Biochemist: Which surface of the bacterial Trp operon repressor does this nanobody cover? Both chains are numbered sequentially, without antibody numbering.

Target: MNIVEHQHEEIKDLCRAFLLLEKEDEVFNFLKDLCSPCELFALSERWQICKALNEGLSYREIHTKLGASLTTIGRVARFLKNEPYQGYTLLLKKINEKKKEPL

Starting nanobody: EVQVVESGGGLVQPGGSLRLSCAASGFTVGNFIQEMGWYRQAPGNQHERVAIIRHIGKAEYPDSVKGRFTISRDNAKNTGYLQMNSLKSEDTAVYYCAAELILNLLKNYWGQGTQVTVSS

Modelled complex:
Amino acid sequence: MNIVEHQHEEIKDLCRAFLLLEKEDEVFNFLKDLCSPCELFALSERWQICKALNEGLSYREIHTKLGASLTTIGRVARFLKNEPYQGYTLLLKKINEKKKEPL
Amino acid sequence: EVQVVESGGGLVQPGGSLRLSCAASGFTVGNFIQEMGWYRQAPGNQHERVAIIRHIGKAEYPDSVKGRFTISRDNAKNTGYLQMNSLKSEDTAVYYCAAELILNLLKNYWGQGTQVTVSS
């Protein structure tokens, strides 16, 4: 087993651990234990940028509303456009499918 | 806590006009209304969406009100408006405003509803 293959298996094990979480508080507590405060903020920021870009906001409006740097916004936009892993697109699709009509 | 409040309902004759308002408040920093919509329900019927407007200003309407109803929003005031023209008796319903905020796209915030009655 080469080093890359070994690290993929360890990362997949972490992914399976996330799948055991069922409530927001469980996910939040696990993220707080796994991440430094800076890492957790960076993850959250990328997700907020992703949602804002998907809604059609400009980089300037996103910077103004979310406080994110133009460099970070540009990186998220590149992943959303090029879709190397499609993780953003998948989650945005799942959110749209779960939105409920009133009553 | 986020609150949504409608106003502007009332009694109007066929062919008349009304303007509904929807004021949203209680947002934390970084939060904003991604989508605001108007829905209506007459007794015995299911809810019908009659207008939505996105933060960027794009609006959508079903055929039943297209050309008669116009939704708009003032993002600085967190307020949306529904201009209803050429009202018909079938527009009689309770009208609800709904807001979807960017920080939780799975939760909608609803007003209590405002009655619109179109009759002679």
């Amino acid at each position: 087993m080469n080093i890359v293959e070994h690290q993929h298996e360890e990362i997949k094990d972490l992914c399976r651990a996330f799948l055991l979480l069922e409530k927001e508080d469980e996910v939040f507590n696990f993220l707080k234990d796994l991440c430094s405060p800076c890492e957790l903020f960076a993850l959250s920021e990328r997700w907020q940028i992703c949602k804002a870009l998907n809604e059609g906001l400009s980089y300037r409006e996103i910077h103004t509303k979310l406080g994110a740097s133009l460099t970070t916004i540009g990186r998220v936009a590149r992943f959303l456009k090029n879709e190397p892993y499609q993780g953003y697109t998948l989650l945005l699709k799942k959110i749209n499918e779960k939105k409920k009509e009133p009553l | 806590e986020v609150q949504v409040v409608e106003s502007g309902g009332g009694l109007v004759q066929p062919g008349g006009s009304l303007r509904l308002s929807c004021a949203a408040s209680g947002f934390t920093v970084g939060n904003f209304i991604q989508e605001m919509g108007w829905y209506r329900q007459a007794p015995g019927n299911q809810h019908e969406r009659v207008a939505i407007i996105r933060h960027i200003g794009k609006a959508e309407y079903p055929d039943s009100v297209k050309g008669r109803f116009t939704i708009s929003r003032d993002n600085a005031k967190n307020t949306g408006y529904l201009q209803m023209n050429s009202l018909k008796s079938e527009d009689t319903a309770v009208y609800y405003c709904a807001a979807e905020l960017i920080l939780n796209l799975l939760k909608n915030y609803w007003g209590q509803g405002t009655q619109v009655t179109v009759s002679s």

Structural biologist: It covers the target's helices and connecting loop from Lys51 to Lys65, plus the C-terminal stretch from Ile95 onward. All structures and outcomes here are computed, not measured. Each candidate is compared with the baseline, the best design so far.

Biochemist: Might L105S/L106W, in CDR3, be expected to bind more poorly?

Structural biologist: Yes, far poorer binding is expected. Binder Leu105 originally rests against target Lys51 and Ile95, and binder Leu106 against target Ile95 and Lys98. The candidate has no reliable pose. A small polar group and a bulky ring may disrupt this hydrophobic patch, but their effects cannot be separated.

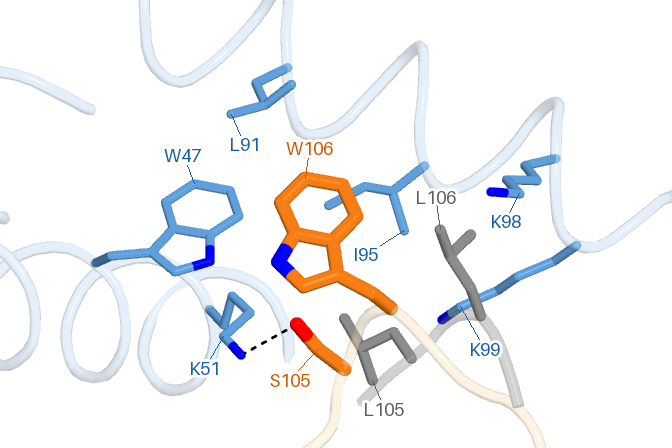
L105S/L106W near target Lys51, Ile95 and Lys98, with old side chains gray, new ones orange and target residues blue. Throughout, dashed lines are the polar contacts of just the one model drawn; the text follows the consensus of the predictions, so the two can differ.

Biochemist: With E35R, in CDR1, does the binder become less sticky?

Structural biologist: No, it is predicted to become far stickier, and this becomes the baseline. The glutamate has no steady partner, whereas arginine forms a salt bridge with target Glu55 and a hydrogen bond to target Leu103's backbone, packing against both. The pose shifts: binder Arg49 and Ile52 gain contacts with the target's tail, while binder Gln34 loses its hydrogen bond and Arg54 its salt bridge to target Glu55. Replacing a negative charge with a positive one near that acid probably drives the gain.

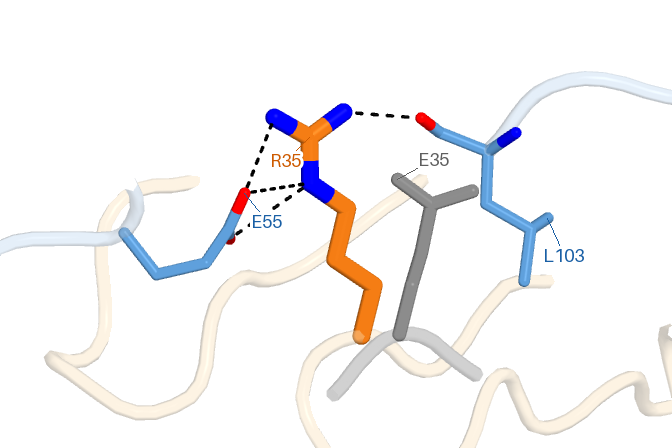
E35R with target Glu55 and Leu103.

Biochemist: What happens to binding with Q34L/E100A/L105S?

Structural biologist: It likely drops sharply, with no dependable pose predicted. In the baseline, binder Gln34 touches target Glu55, and binder Glu100 pairs with target Lys99. Binder Leu105 meets target Lys51 and hydrogen-bonds through its backbone to target Lys99. Losing the salt bridge or the leucine's packing could explain the drop.

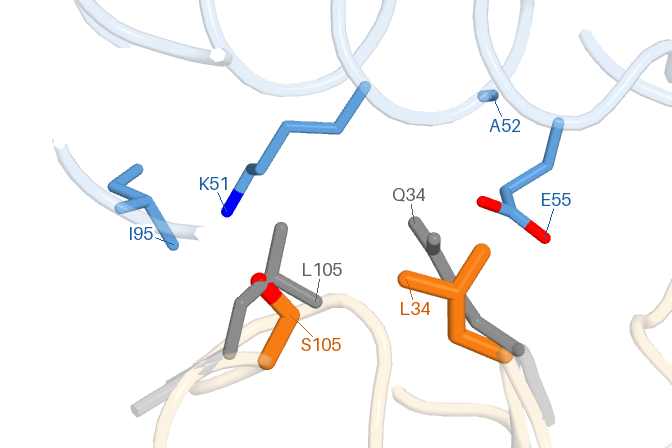
Q34L/L105S laid onto the baseline pose, near target Lys51, Glu55 and Ile95.

Biochemist: Does the nanobody bind better with L103W in its CDR3?

Structural biologist: No, it is predicted to bind far worse. The binder's Leu103 only grazes target Gln48 and Lys51, yet with tryptophan the nanobody cannot be placed reliably. The ring may not fit, though such faint contacts explain little.

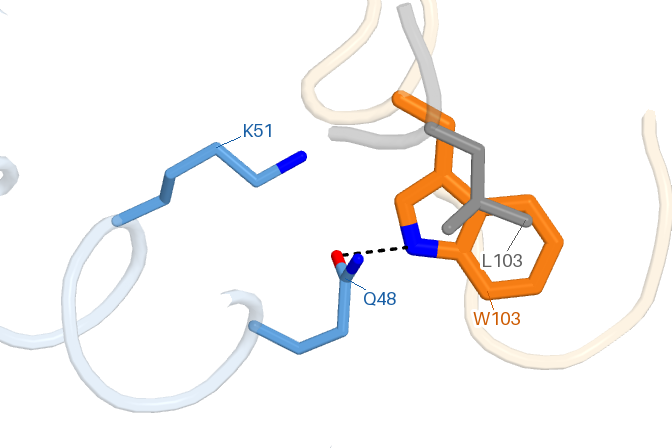
Binder substitution L103W beside target Gln48 and Lys51.

Biochemist: Would R54A/L105F bind better or worse than the baseline?

Structural biologist: Far worse, by prediction, and its position is uncertain. Binder Arg54, in CDR2, only brushes target Asn54 and Glu55. A rigid phenylalanine may fit against target Lys51 less well than leucine, but removing a positive charge near target Glu55 could also matter.

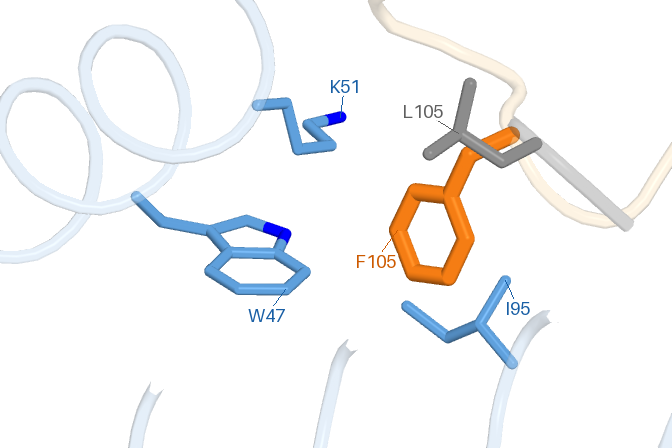
L105F with target Trp47, Lys51 and Ile95.

Biochemist: Is H55V, in CDR2, better, worse or the same for binding?

Structural biologist: Worse, as modelled. The histidine lies against target Leu57 and Lys65 and hydrogen-bonds to target Glu61. Valine keeps only the Leu57 contact, presumably because it is shorter and nonpolar. Contacts gained elsewhere apparently do not compensate.

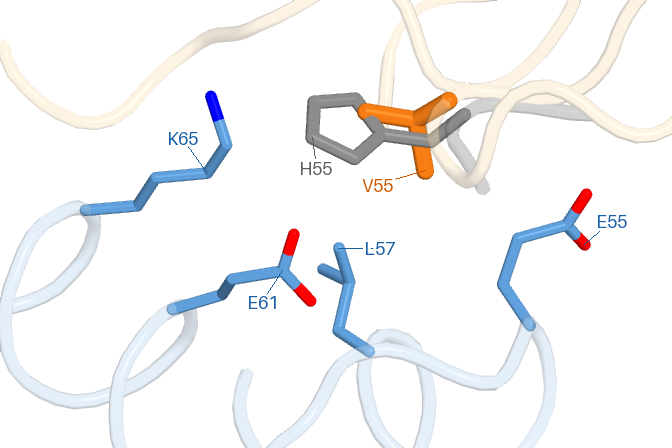
H55V with target Leu57, Glu61 and Lys65.

Biochemist: Might L105P be expected to weaken binding?

Structural biologist: Yes, much weaker binding is expected, with no clear pose. Proline lacks the backbone NH that could bond to target Lys99 and has less reach toward target Lys51. It may also constrain CDR3.

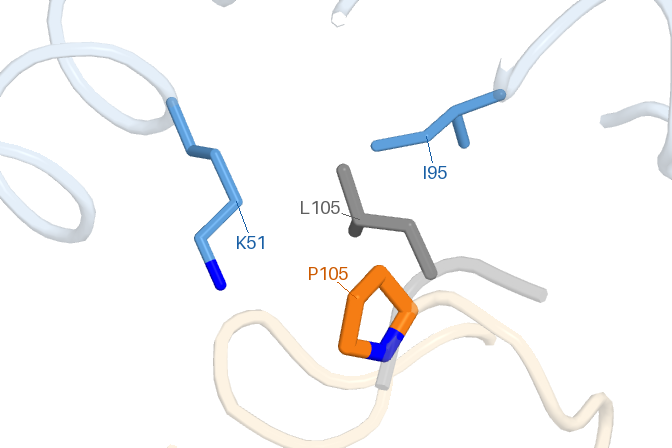
L105P laid onto the baseline pose, beside target Lys51 and Ile95.

Biochemist: Does G30W/I52Y/H55L make the binder less sticky?

Structural biologist: Yes, far less sticky in the prediction, which settles on no convincing arrangement. Beforehand, binder Gly30 skims target Leu66, binder Ile52 contacts target Leu103, and binder His55 bonds to target Glu61. Leucine cannot keep that hydrogen bond, and the two aromatic rings may crowd the interface, but no single cause is isolated.

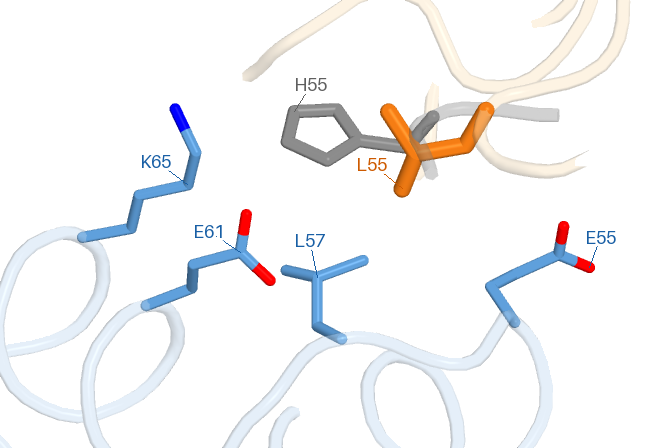
H55L with target Leu57, Glu61 and Lys65.

Biochemist: What does L105N do to binding?

Structural biologist: Predicted binding falls steeply, leaving no trustworthy pose. Asparagine is close to leucine in size but polar, which suggests that the hydrocarbon stretch of target Lys51 needs a nonpolar partner.

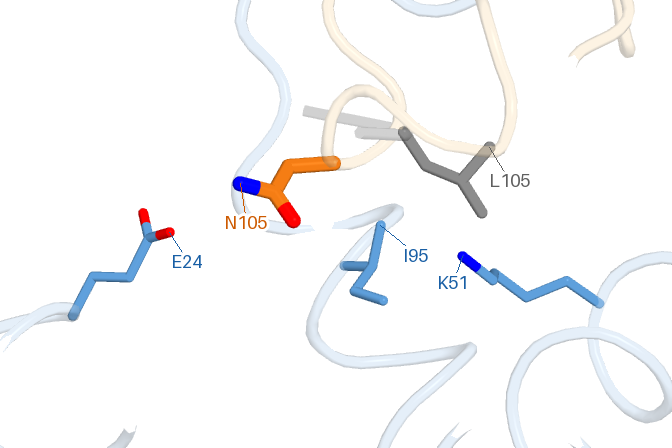
L105N laid onto the baseline pose, near target Glu24, Lys51 and Ile95.

Biochemist: Does the nanobody bind better with F32W/L105I?

Structural biologist: Yes, better binding is predicted, and both substitutions enter the baseline. In CDR1, Trp32 keeps phenylalanine's contacts with target Leu57 and Lys65 and also reaches target Leu66. Binder Ile105 preserves leucine's interactions and adds target Ile95. Broader hydrophobic contact plausibly helps, through either substitution or both.

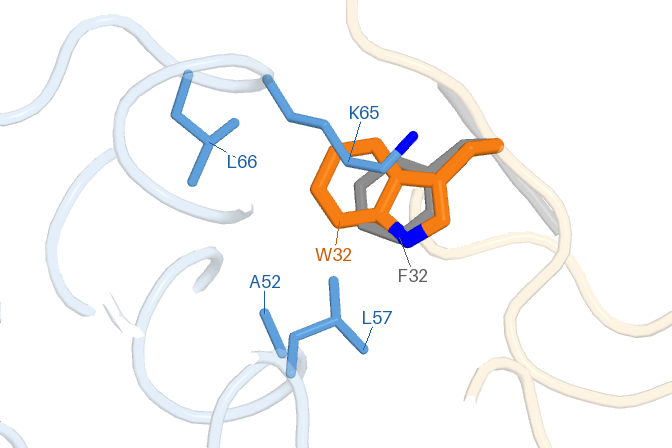
F32W with target Leu57, Lys65 and Leu66.

Biochemist: Would I102L/N108K bind better or worse than this baseline?

Structural biologist: Far worse, as computed, with no reliable placement. Both positions lie in CDR3. Binder Ile102 nestles against target Lys51 and Ala52, its backbone bonding to the lysine. Binder Asn108 hydrogen-bonds to target Lys99 and the backbone of target Glu101, and touches target Leu103. Altered branching could spoil the packing, or the new lysine could disrupt those bonds.

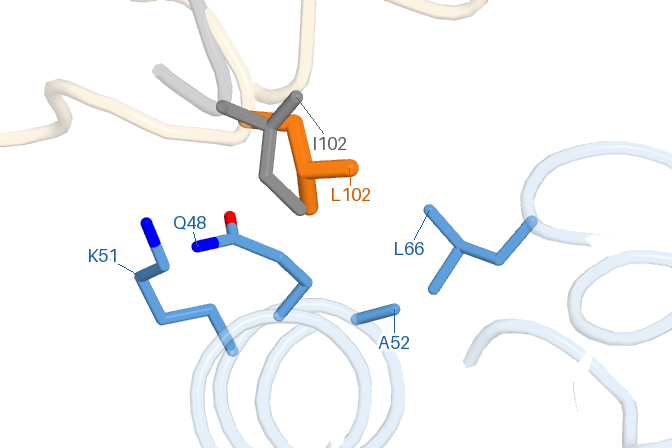
I102L laid onto the baseline pose, near target Gln48, Lys51 and Ala52.

Biochemist: Is W32F/I56N/E100A better, worse or the same?

Structural biologist: Its predicted binding is far worse, and the pose is unresolved. It shrinks the ring that reaches target Leu66, puts a polar group where binder Ile56 covers target Gly56 and Leu57, and removes the salt bridge to target Lys99. Binder Glu100 also sits near the like-charged target Glu55, but any relief from removing it seems outweighed.

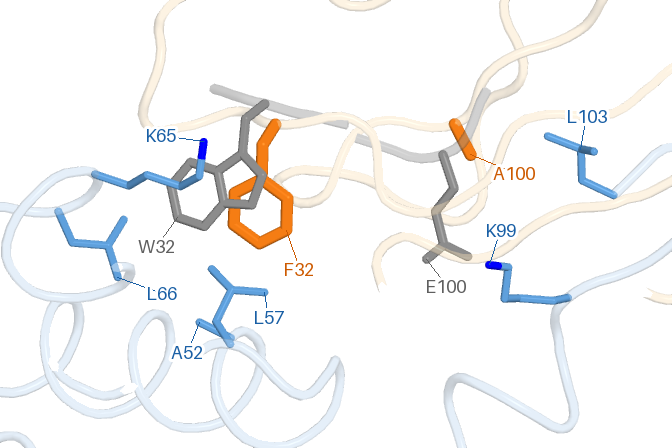
W32F/E100A with target Leu57, Lys65, Leu66 and Lys99.

Biochemist: Might W32F/I56N/I105P be expected to bind more poorly?

Structural biologist: Yes, poorer binding is expected. Binder Phe32 loses target Leu66, and binder Asn56 loses target Leu57. Proline keeps target Ile95 but gives up target Lys51 and the backbone bond to target Lys99. A pose survives here, so proline at 105 does not always prevent one, and its share of the loss is unclear.

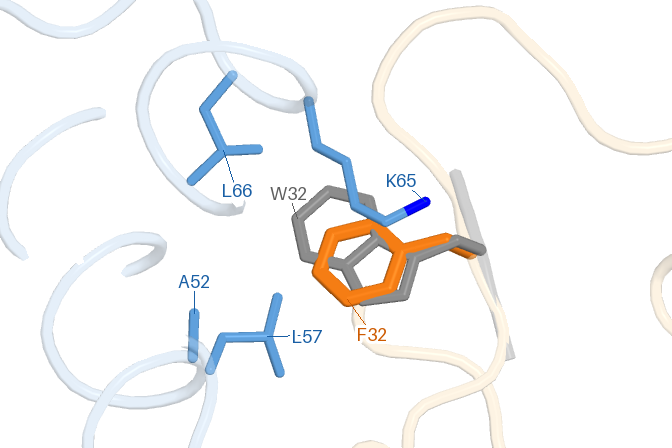
W32F with target Leu57, Lys65 and Leu66.

Biochemist: With N108R, does the binder become less sticky?

Structural biologist: Yes, it is predicted to be far less sticky, without a credible pose. The compact asparagine bonds to target Lys99 and Glu101. Arginine may be too long for that geometry, and its charge may repel the lysine, a reading that also fits the candidate containing N108K.

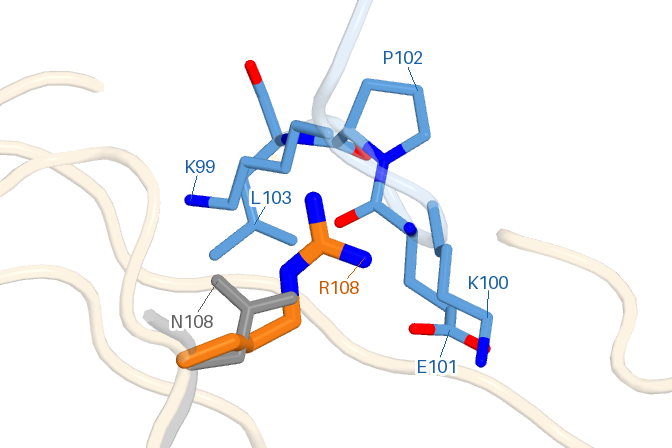
N108R laid onto the baseline pose, beside target Lys99, Glu101 and Leu103.

Biochemist: What happens to binding with Q34L/I52V/I105L?

Structural biologist: It is predicted to rise, and all three substitutions are kept. Binder Leu34 loses glutamine's hydrogen bond to target Lys51's backbone but still touches target Glu55. Binder Val52 and Leu105 retain their predecessors' contacts. Elsewhere, binder Tyr39 gains packing against target Leu103, and binder Arg54 bonds to target Glu55's backbone. A subtly better fit may be responsible, though no one substitution earns the credit.

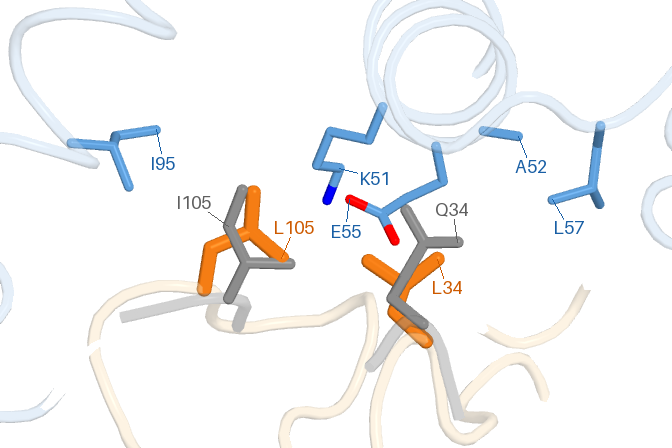
Q34L/I105L with target Lys51, Glu55 and Ile95.

Biochemist: Does the nanobody bind better with R35E?

Structural biologist: No, predicted binding is far worse. Glutamate loses the salt bridge to target Glu55 and the hydrogen bond to target Leu103, and finds no lasting replacement. The pose shifts, and binder Tyr39 and Arg49 lose their bonds to target Pro102's backbone. Binder Arg54 pairs with target Glu55 instead, apparently without making up the loss.

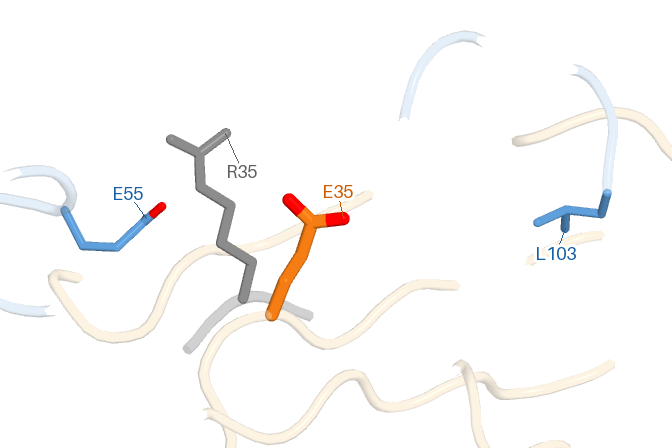
R35E with target Glu55 and Leu103.

Biochemist: Which design comes out best overall?

Structural biologist: The one carrying F32W/Q34L/E35R/I52V relative to the start. It is predicted to bind far better than the starting nanobody, and its interface is modelled with confidence.

Final nanobody: EVQVVESGGGLVQPGGSLRLSCAASGFTVGNWILRMGWYRQAPGNQHERVAVIRHIGKAEYPDSVKGRFTISRDNAKNTGYLQMNSLKSEDTAVYYCAAELILNLLKNYWGQGTQVTVSS

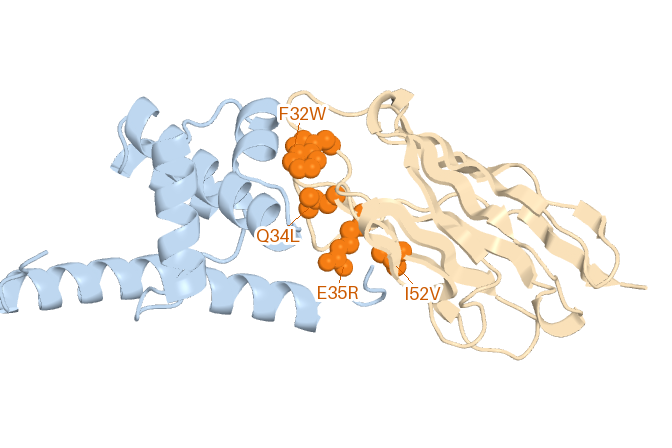
The final complex, with the target pale blue, the binder pale orange and side chains that differ from the start as orange spheres.

Biochemist: What does this target want from a binder?

Structural biologist: The predictions most clearly favor arginine at binder position 35, linking target Glu55 and Leu103. They also favor leucine or isoleucine at binder 105, against target Lys51 and Ile95, and a compact asparagine at binder 108, bonding to the target's tail. Histidine beats valine at binder 55, although its contacts do not persist in the final model.

Support is less direct for the binder's hydrophobic Trp32, Leu34, Val52, Ile56, Ile102 and Leu106, and for its Glu100 opposite target Lys99, because those positions change only in combinations. On the binder, the predictions favor avoiding an acid at 35, tryptophan at 103, polar residues or proline at 105, and long, positively charged side chains at 108.